The target is a CheY-like chemotaxis protein from Stella.

Target sequence: MNGGDGQGLRVLLLEDEALVAMLMEDMLTDLGCVPVGPFAELAEAQAFVRANPQGMDAAIIDINVAGYPSYPLAQMLKETNVPFAFSTGYDVSGIEPEWRQYPWLRKPFMMPDLEQVLATLRSSVPA

Starting nanobody, numbered sequentially: DVQLVESGGGVVQPGGSLRLSCVASGYPVSFLSMGWYRQAPGKEREKVAHISTSGSTTYADSAKGRFTISRDESKNTVYLQMNSLRPEDTAAYYCRAADFSSYALYWGQGTLVTVSS

Folding the sequences together gives this model.
């Protein structure tokens, strides 16, 4: 990550729990990233991506937001070549089979876990 | 648990300076990810400046070049030096600390800054 040159990796967040969203923002900031959002609603995140297809470099999206699966957003990110990871309170079995090969982060997580996922996402960002 | 107490707010003329202090207790500031936020009347709270556990700093565009966040570990205090103050900087200023090891966020009660001509 090259955030020290005035702009770090812009990471879109979809997370409906306000305290978790604020904590993830601070974690990303500490790691030199630029949080985008956070969005608490799937529709808000979809509208942002639709209006700003180049407004993020990567995303971390909660698999279930306000009782709805986030796969429609994941599909949009896939189609626009934005690397992403799921966040989940469950293990991989809570992710539908067709999505299980994408990176994921189990909540609660520590800073090293987030760093590892970000490194994976950064290696997927076009140069 | 972590407790945060802000001080240093007041009334100042445009172009003036203030230094805000956030004294932490219950945990060393060097282990906390800390920031200053502000909320003007009728507006949402916004981040102004951030200092990471490693000491790296970032600033909102509105603060760059005018405000400096710093940390004094011997006093367990984080500062916000605010220079070239403008009327639009008028707000309540809040200190926030994040402890990543406990998944906890802490807020101070705020200190009022008024910039008036």
């Amino acid at each position: 990550m090259n955030g020290g040159d005035g702009q770090g990796l812009r990471v879109l967040l979809l997370e409906d729990e306000a305290l978790v969203a604020m904590l993830m923002e601070d974690m990303l900031t500490d790691l030199g990233c630029v949080p985008v959002g956070p969005f608490a609603e799937l529709a808000e995140a979809q509208a942002f991506v639709r209006a700003n297809p180049q407004g993020m470099d990567a995303a971390i999206i909660d698999i279930n937001v306000a009782g709805y699966p986030s796969y429609p957003l994941a599909q949009m990110l896939k189609e626009t070549n934005v690397p992403f990871a799921f966040s989940t309170g469950y293990d991989v079995s809570g992710i539908e089979p067709e999505w299980r090969q994408y990176p994921w982060l189990r909540k609660p997580f520590m800073m090293p876990d987030l760093e590892q996922v970000l490194a994976t996402l950064r290696s997927s960002v076009p140069a | 648990d972590v407790q945060l107490v802000e001080s240093g707010g007041g009334v100042v003329q445009p172009g003036g300076s203030l230094r805000l202090s956030c004294v932490a207790s219950g945990y060393p500031v060097s282990f906390l990810s800390m920031g200053w936020y502000r909320q003007a009347p009728g507006k949402e709270r916004e981040k102004v400046a951030h200092i990471s556990t490693s000491g790296s700093t970032t600033y909102a565009d509105s603060a760059k070049g005018r405000f400096t966040i710093s940390r004094d570990e011997s006093k367990n205090t984080v500062y916000l030096q605010m220079n070239s103050l403008r009327p639009e900087d008028t707000a309540a200023y809040y200190c926030r600390a994040a402890d990543f090891s406990s998944y906890a966020l802490y807020w101070g009660q705020g200190t009022l800054v008024t910039v008036s001509s």

All structures and binding outcomes described here are computational predictions, not measurements.

## Round 1: Arg96→Thr

Variant Arg96→Thr is predicted to be affinity-lowering. In the parent sequence, the best design so far, Arg96 of CDR3 forms a salt bridge with the target's Asp26, whereas threonine contacts target Met22. The binder shifts, gaining a salt bridge from its Lys47 to target Glu25 but losing the hydrogen bonds from its Ser33 and Thr53 to target Asp30. The original charge pair probably helps position the binder, and arginine is retained.

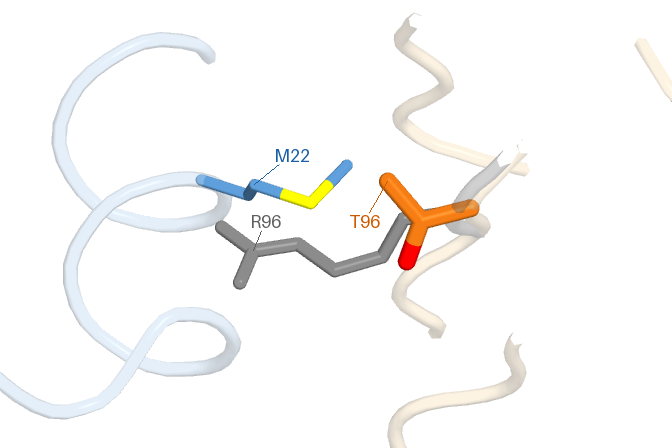
Arg96→Thr beside target Met22, with the old binder laid onto the new pose (old side chain gray, new orange, target residues blue). These views use one predicted model apiece and draw its polar contacts as dashes; some don't hold up in repeat predictions, and the text doesn't count them.

## Round 2: Phe100→Ile

With Phe100→Ile, predicted target engagement falls sharply. The CDR3 phenylalanine lies against the target's Leu23, Asp26, Met27, Asp30 and Met111, while the variant cannot be placed reliably. Isoleucine is hydrophobic too, but its shorter, branched side chain may not cover the same surface. The parent sequence stands.

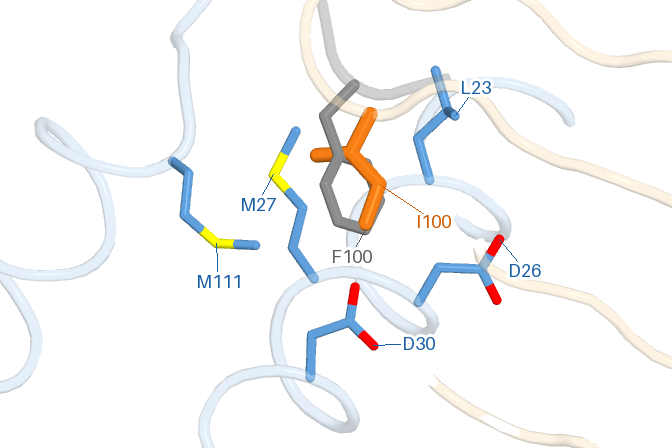
Phe100→Ile with target Leu23, Asp26, Met27, Asp30 and Met111.

## Round 3: Ser52→Phe

The Ser52→Phe variant is predicted to lose much of its affinity and is discarded. This CDR2 serine rests against the target's Asp30, and phenylalanine yields no dependable model of the complex. A rigid, nonpolar ring is plausibly too bulky a neighbour for that carboxylate.

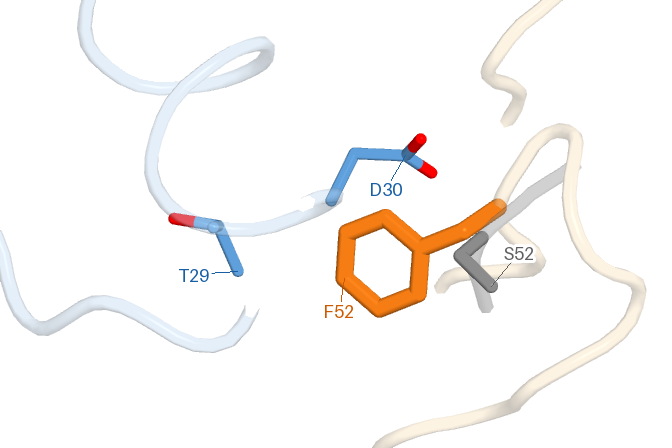
Ser52→Phe near target Thr29 and Asp30.

## Round 4: Ser33→Ala

Variant Ser33→Ala is computed to be strongly affinity-lowering. Ser33, in CDR1, donates a hydrogen bond to the target's Asp30; with alanine, the binding mode becomes uncertain. Since the substitution removes only a hydroxyl, that bond appears important, and serine stays.

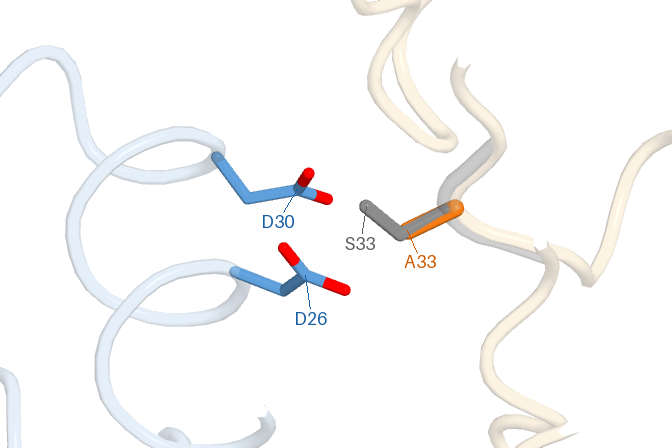
Ser33→Ala laid onto the earlier design's pose, with target Asp26 and Asp30.

## Round 5: Arg96→Met

Under Arg96→Met, modelled engagement is greatly reduced, and the substitution is dropped. Methionine keeps much of arginine's length but cannot form the salt bridge to target Asp26, and no trustworthy placement emerges. A long side chain alone seems insufficient.

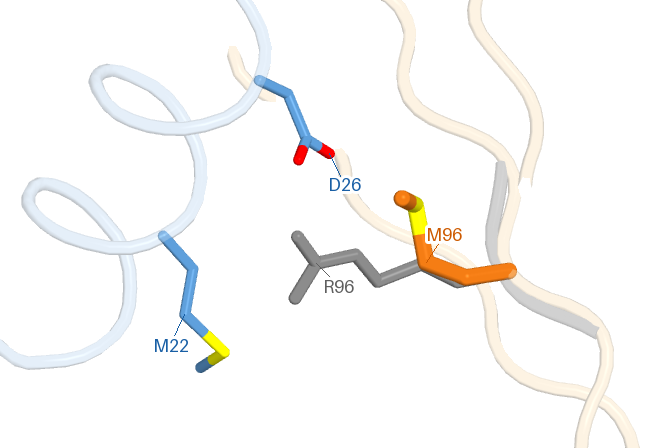
Arg96→Met laid onto the earlier design's pose, with target Met22 and Asp26.

## Round 6: Phe100→Tyr

The Phe100→Tyr variant loses predicted affinity. Tyrosine adds hydrogen bonds to the target's Asp30 and to the backbone of Asp26 and Met27, but gives up Leu23. Elsewhere, binder Lys47 pairs with target Asp26 and binder Trp107 meets target Met22, while the binder's Ser33 and Thr53 lose their bonds to Asp30. Accommodating the hydroxyl seems to disrupt more than it adds, so phenylalanine remains.

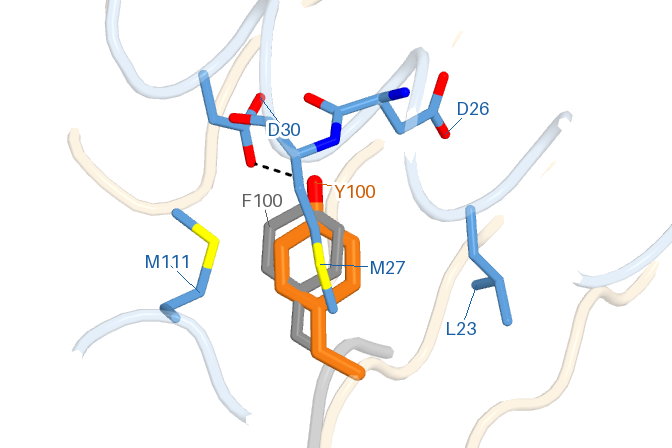
Phe100→Tyr with target Leu23, Asp26, Met27, Asp30 and Met111.

## Round 7: Ser52→Arg

Variant Ser52→Arg is expected to be affinity-lowering and is set aside. Arginine keeps serine's contact with target Asp30 and adds a hydrogen bond to the backbone of target Thr29, but forms no salt bridge. The contacts do not explain the loss, although size may again matter, with flexible arginine tolerated better than phenylalanine.

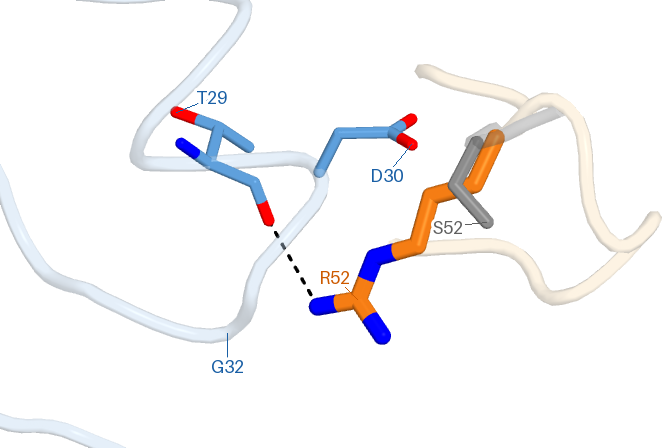
Ser52→Arg with target Thr29, Asp30 and Gly32.

## Round 8: Ala98→Asn

The predicted effect of Ala98→Asn is weaker engagement. Ala98, in CDR3, sits against the target's Asp26, and asparagine preserves that contact while adding a hydrogen bond. The new bond may not repay the cost of fitting a larger polar group beside an aspartate already paired with the binder's Arg96. Alanine is kept.

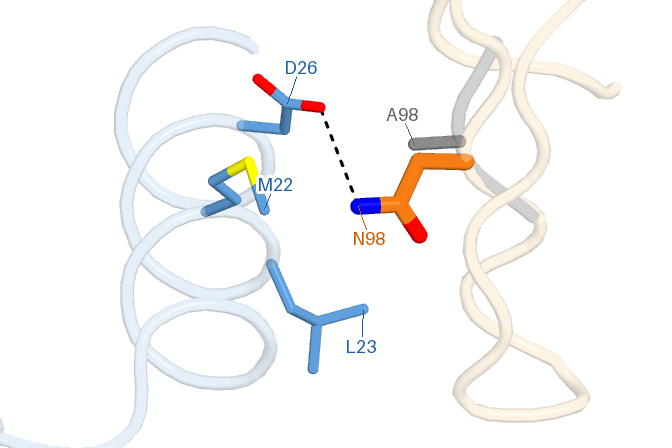
Ala98→Asn with target Met22, Leu23 and Asp26.

## Round 9: Phe100→His

The Phe100→His variant suffers a large loss of computed affinity and is not pursued. Phenylalanine's contacts give way to an unresolved binding mode. Histidine is aromatic, but its smaller, more polar ring is probably a poor partner for the target's Leu23, Met27 and Met111.

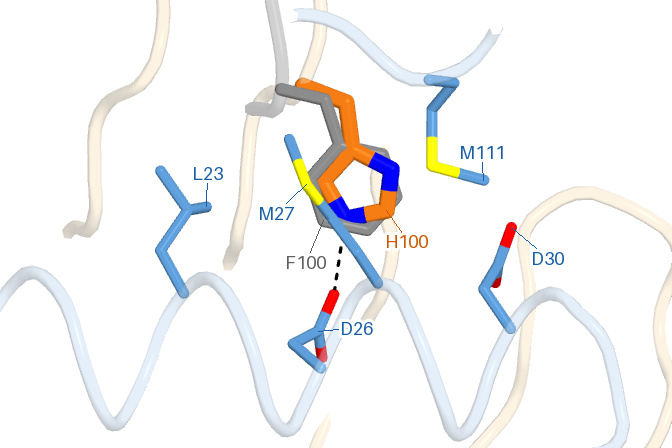
Phe100→His with target Leu23, Asp26, Met27, Asp30 and Met111.

## Round 10: Ser52→Gly

Variant Ser52→Gly is predicted to be roughly affinity-preserving. Glycine only grazes target Asp30, and the binder's Tyr103 loses contact with target Phe109. The serine side chain thus appears to contribute little, suggesting that this position mainly needs to be small. With no clear gain, the parent sequence is unchanged.

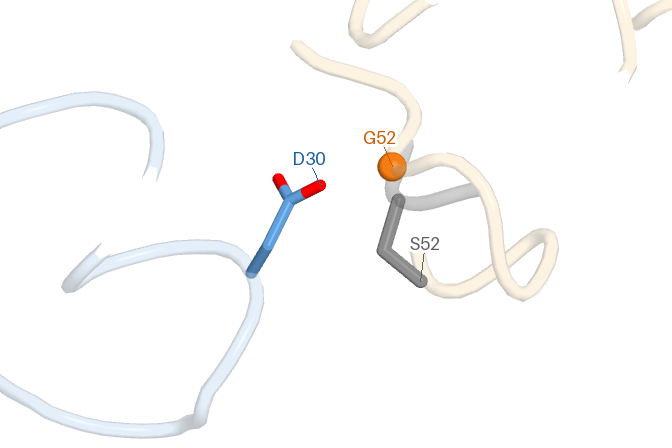
Ser52→Gly beside target Asp30.

## Round 11: Ser33→Trp

For Ser33→Trp, predicted engagement drops steeply, and no reliable complex is obtained. Tryptophan removes the hydroxyl that bonds to target Asp30 and introduces a large ring system. Crowding is possible, but the alanine result suggests that losing the hydroxyl is damaging enough. Serine is again retained.

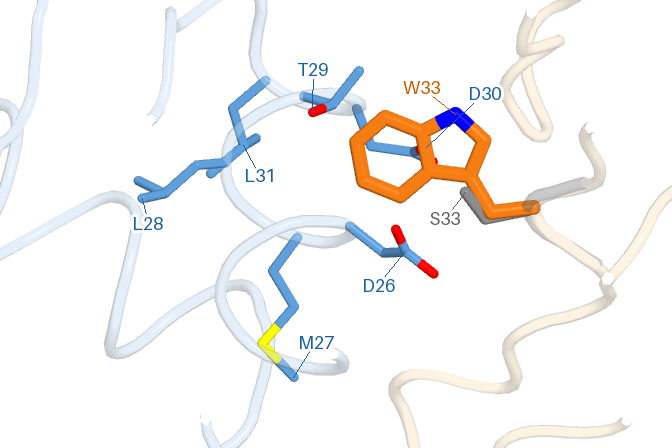
Ser33→Trp laid onto the earlier design's pose, with target residues Asp26 through Leu31.

## Round 12: Tyr103→Phe

The Tyr103→Phe variant keeps about the same predicted affinity and is not adopted. Tyr103, in CDR3, contacts the target's helical Leu23 and loop residues Pro108, Phe109 and Met110. Phenylalanine exchanges Met110 for target Val20 and Met27. The hydroxyl appears dispensable on this largely hydrophobic surface.

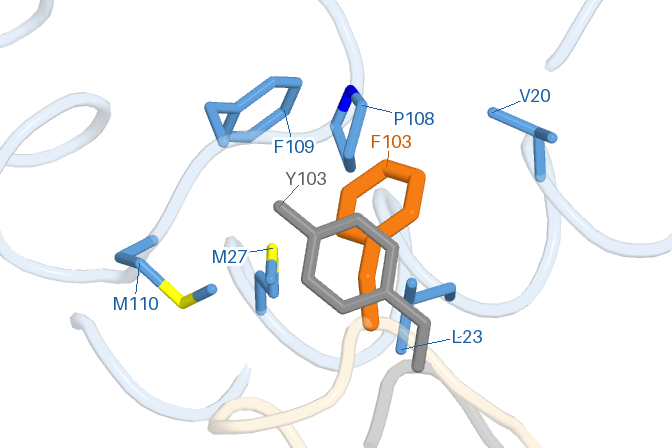
Tyr103→Phe with target Val20, Leu23, Met27, Pro108, Phe109 and Met110.

## Round 13: Phe100→Glu

Variant Phe100→Glu is modelled as severely affinity-lowering and is rejected. No credible arrangement of the complex is found. Glutamate removes the ring that covers the target's hydrophobic residues and would bring a negative charge close to target Asp26 and Asp30, both likely penalties.

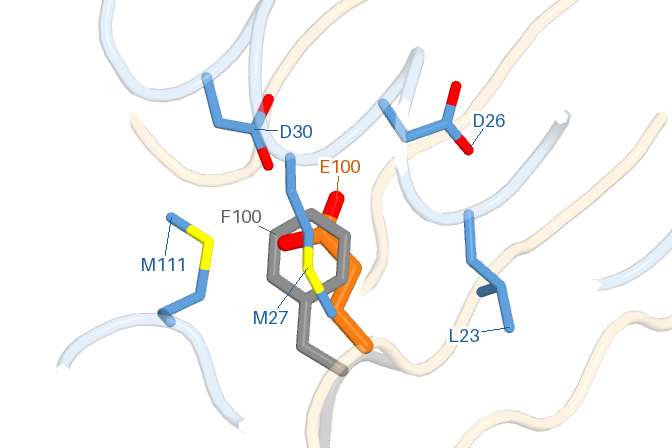
Phe100→Glu with target Leu23, Asp26, Met27, Asp30 and Met111.

## Round 14: Arg96→Gln

With Arg96→Gln, computed engagement is far below that of the parent sequence, which is kept. Glutamine can donate hydrogen bonds but cannot replace the salt bridge to target Asp26, and the binder's position is left uncertain. All three neutral replacements point to a need for the positive charge, though why threonine costs least is unclear.

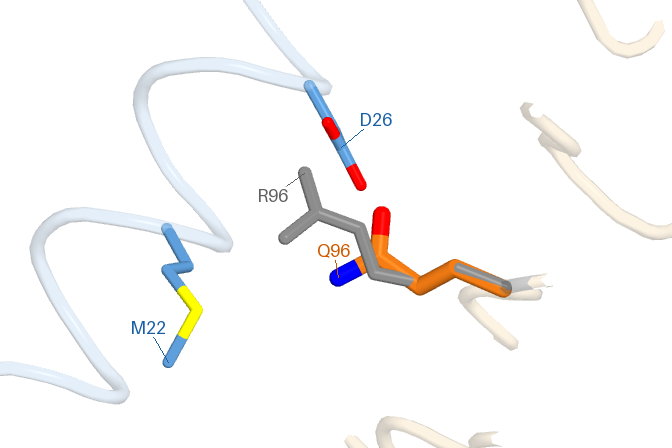
Arg96→Gln laid onto the earlier design's pose, with target Met22 and Asp26.

## Round 15: Tyr103→Trp

The Tyr103→Trp variant gains substantially in predicted affinity and becomes the parent sequence. Tryptophan retains the target's Leu23, Pro108 and Phe109, releases Met110, and reaches Val20, Met27 and Lys107. It also hydrogen-bonds to the Phe109 backbone, presumably through its indole NH. Phenylalanine reached Val20 and Met27 without benefit, so the gain probably comes from the broader ring, its Lys107 contact and the backbone bond.

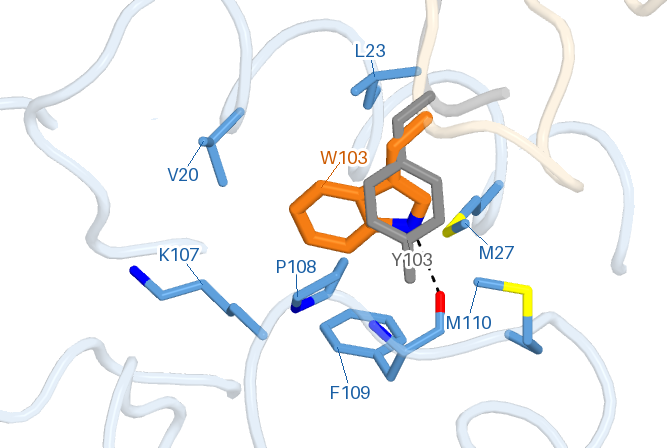
Tyr103→Trp with target Val20, Leu23, Met27 and Lys107 through Met110.

## Round 16: Phe100→Trp

Variant Phe100→Trp is predicted to be markedly affinity-lowering. In the new parent sequence, Phe100 contacts the target's Asp26, Met27, Asp30 and Met111. Tryptophan picks up target Leu23 but leaves Asp30, and the binder's His50 in CDR2 loses its hydrogen bond to that aspartate. As with tyrosine, a larger side chain seems to disturb the bonding around Asp30, and phenylalanine stays.

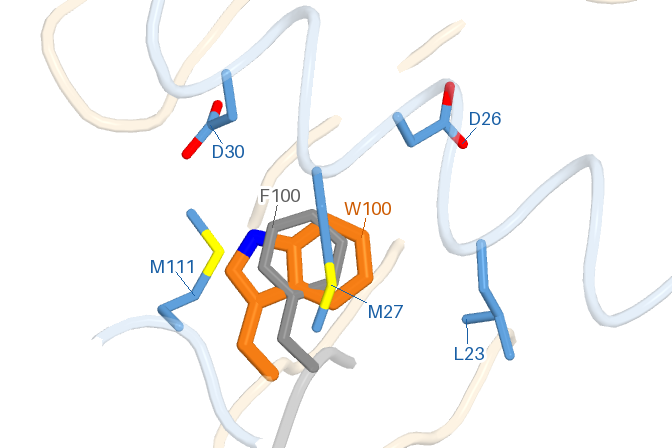
Phe100→Trp with target Leu23, Asp26, Met27, Asp30 and Met111.

## Round 17: Thr53→Ile

The modelled effect of Thr53→Ile is improved engagement, and the substitution is carried forward. This CDR2 position hydrogen-bonds to target Asp30 through its backbone both before and after, so the contacts do not account for the gain. Isoleucine, β-branched like threonine, may simply support the loop's conformation better.

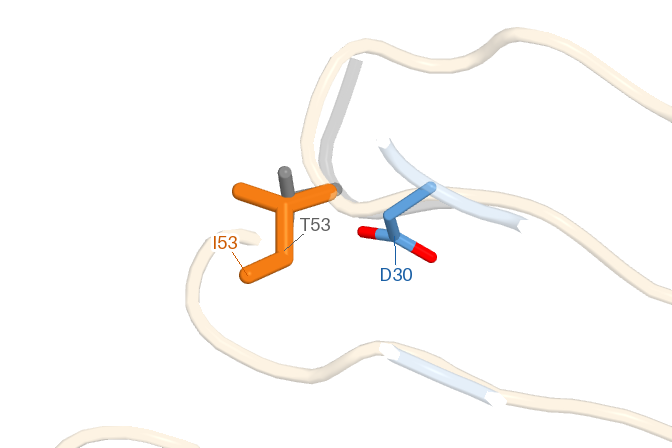
Thr53→Ile beside target Asp30.

## The final design and the target's preferences

The best design combines Tyr103→Trp and Thr53→Ile. Its interface is modelled with confidence, and its predicted binding is far stronger than that of the starting nanobody.

Final sequence: DVQLVESGGGVVQPGGSLRLSCVASGYPVSFLSMGWYRQAPGKEREKVAHISISGSTTYADSAKGRFTISRDESKNTVYLQMNSLRPEDTAAYYCRAADFSSWALYWGQGTLVTVSS

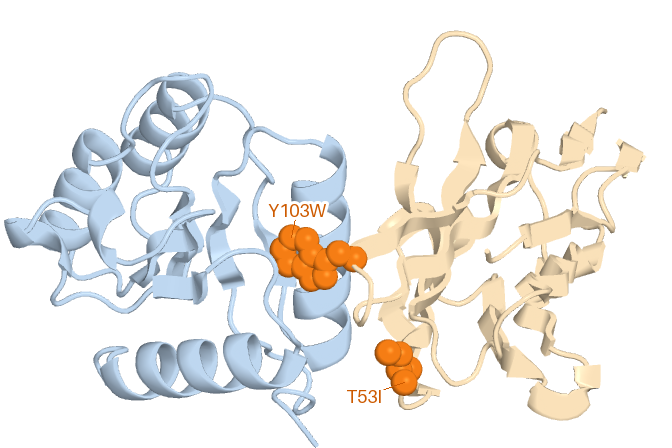
The final complex, with the target pale blue, the binder pale orange, and Trp103 and Ile53 as orange spheres.

The predictions favor a binder that satisfies two acidic residues on a target helix while covering the adjacent hydrophobic surface. Target Asp26 calls for a positive partner, supplied by the binder's Arg96, with a small Ala98 alongside. Target Asp30 takes hydrogen bonds from the binder's Ser33, His50 and backbone at position 53, where isoleucine is preferred to threonine. Binder position 52 is best kept small, as serine or glycine.

The binder's aromatic positions have distinct needs. Position 100, over target Met27 and Met111, favors phenylalanine above every alternative tried. Position 103 favors tryptophan, which spans the target's Val20, Leu23, Met27 and Lys107–Phe109 loop and bonds to the loop backbone. The binder's Leu105, never varied, extends the cover across target Leu19, Met22 and Leu23.

The predictions argue against neutralizing position 96, removing the hydroxyl at 33, enlarging 52 or 98, and changing the size or polarity of 100. An added hydrogen bond does not ensure a gain, particularly when it displaces existing bonds to target Asp30.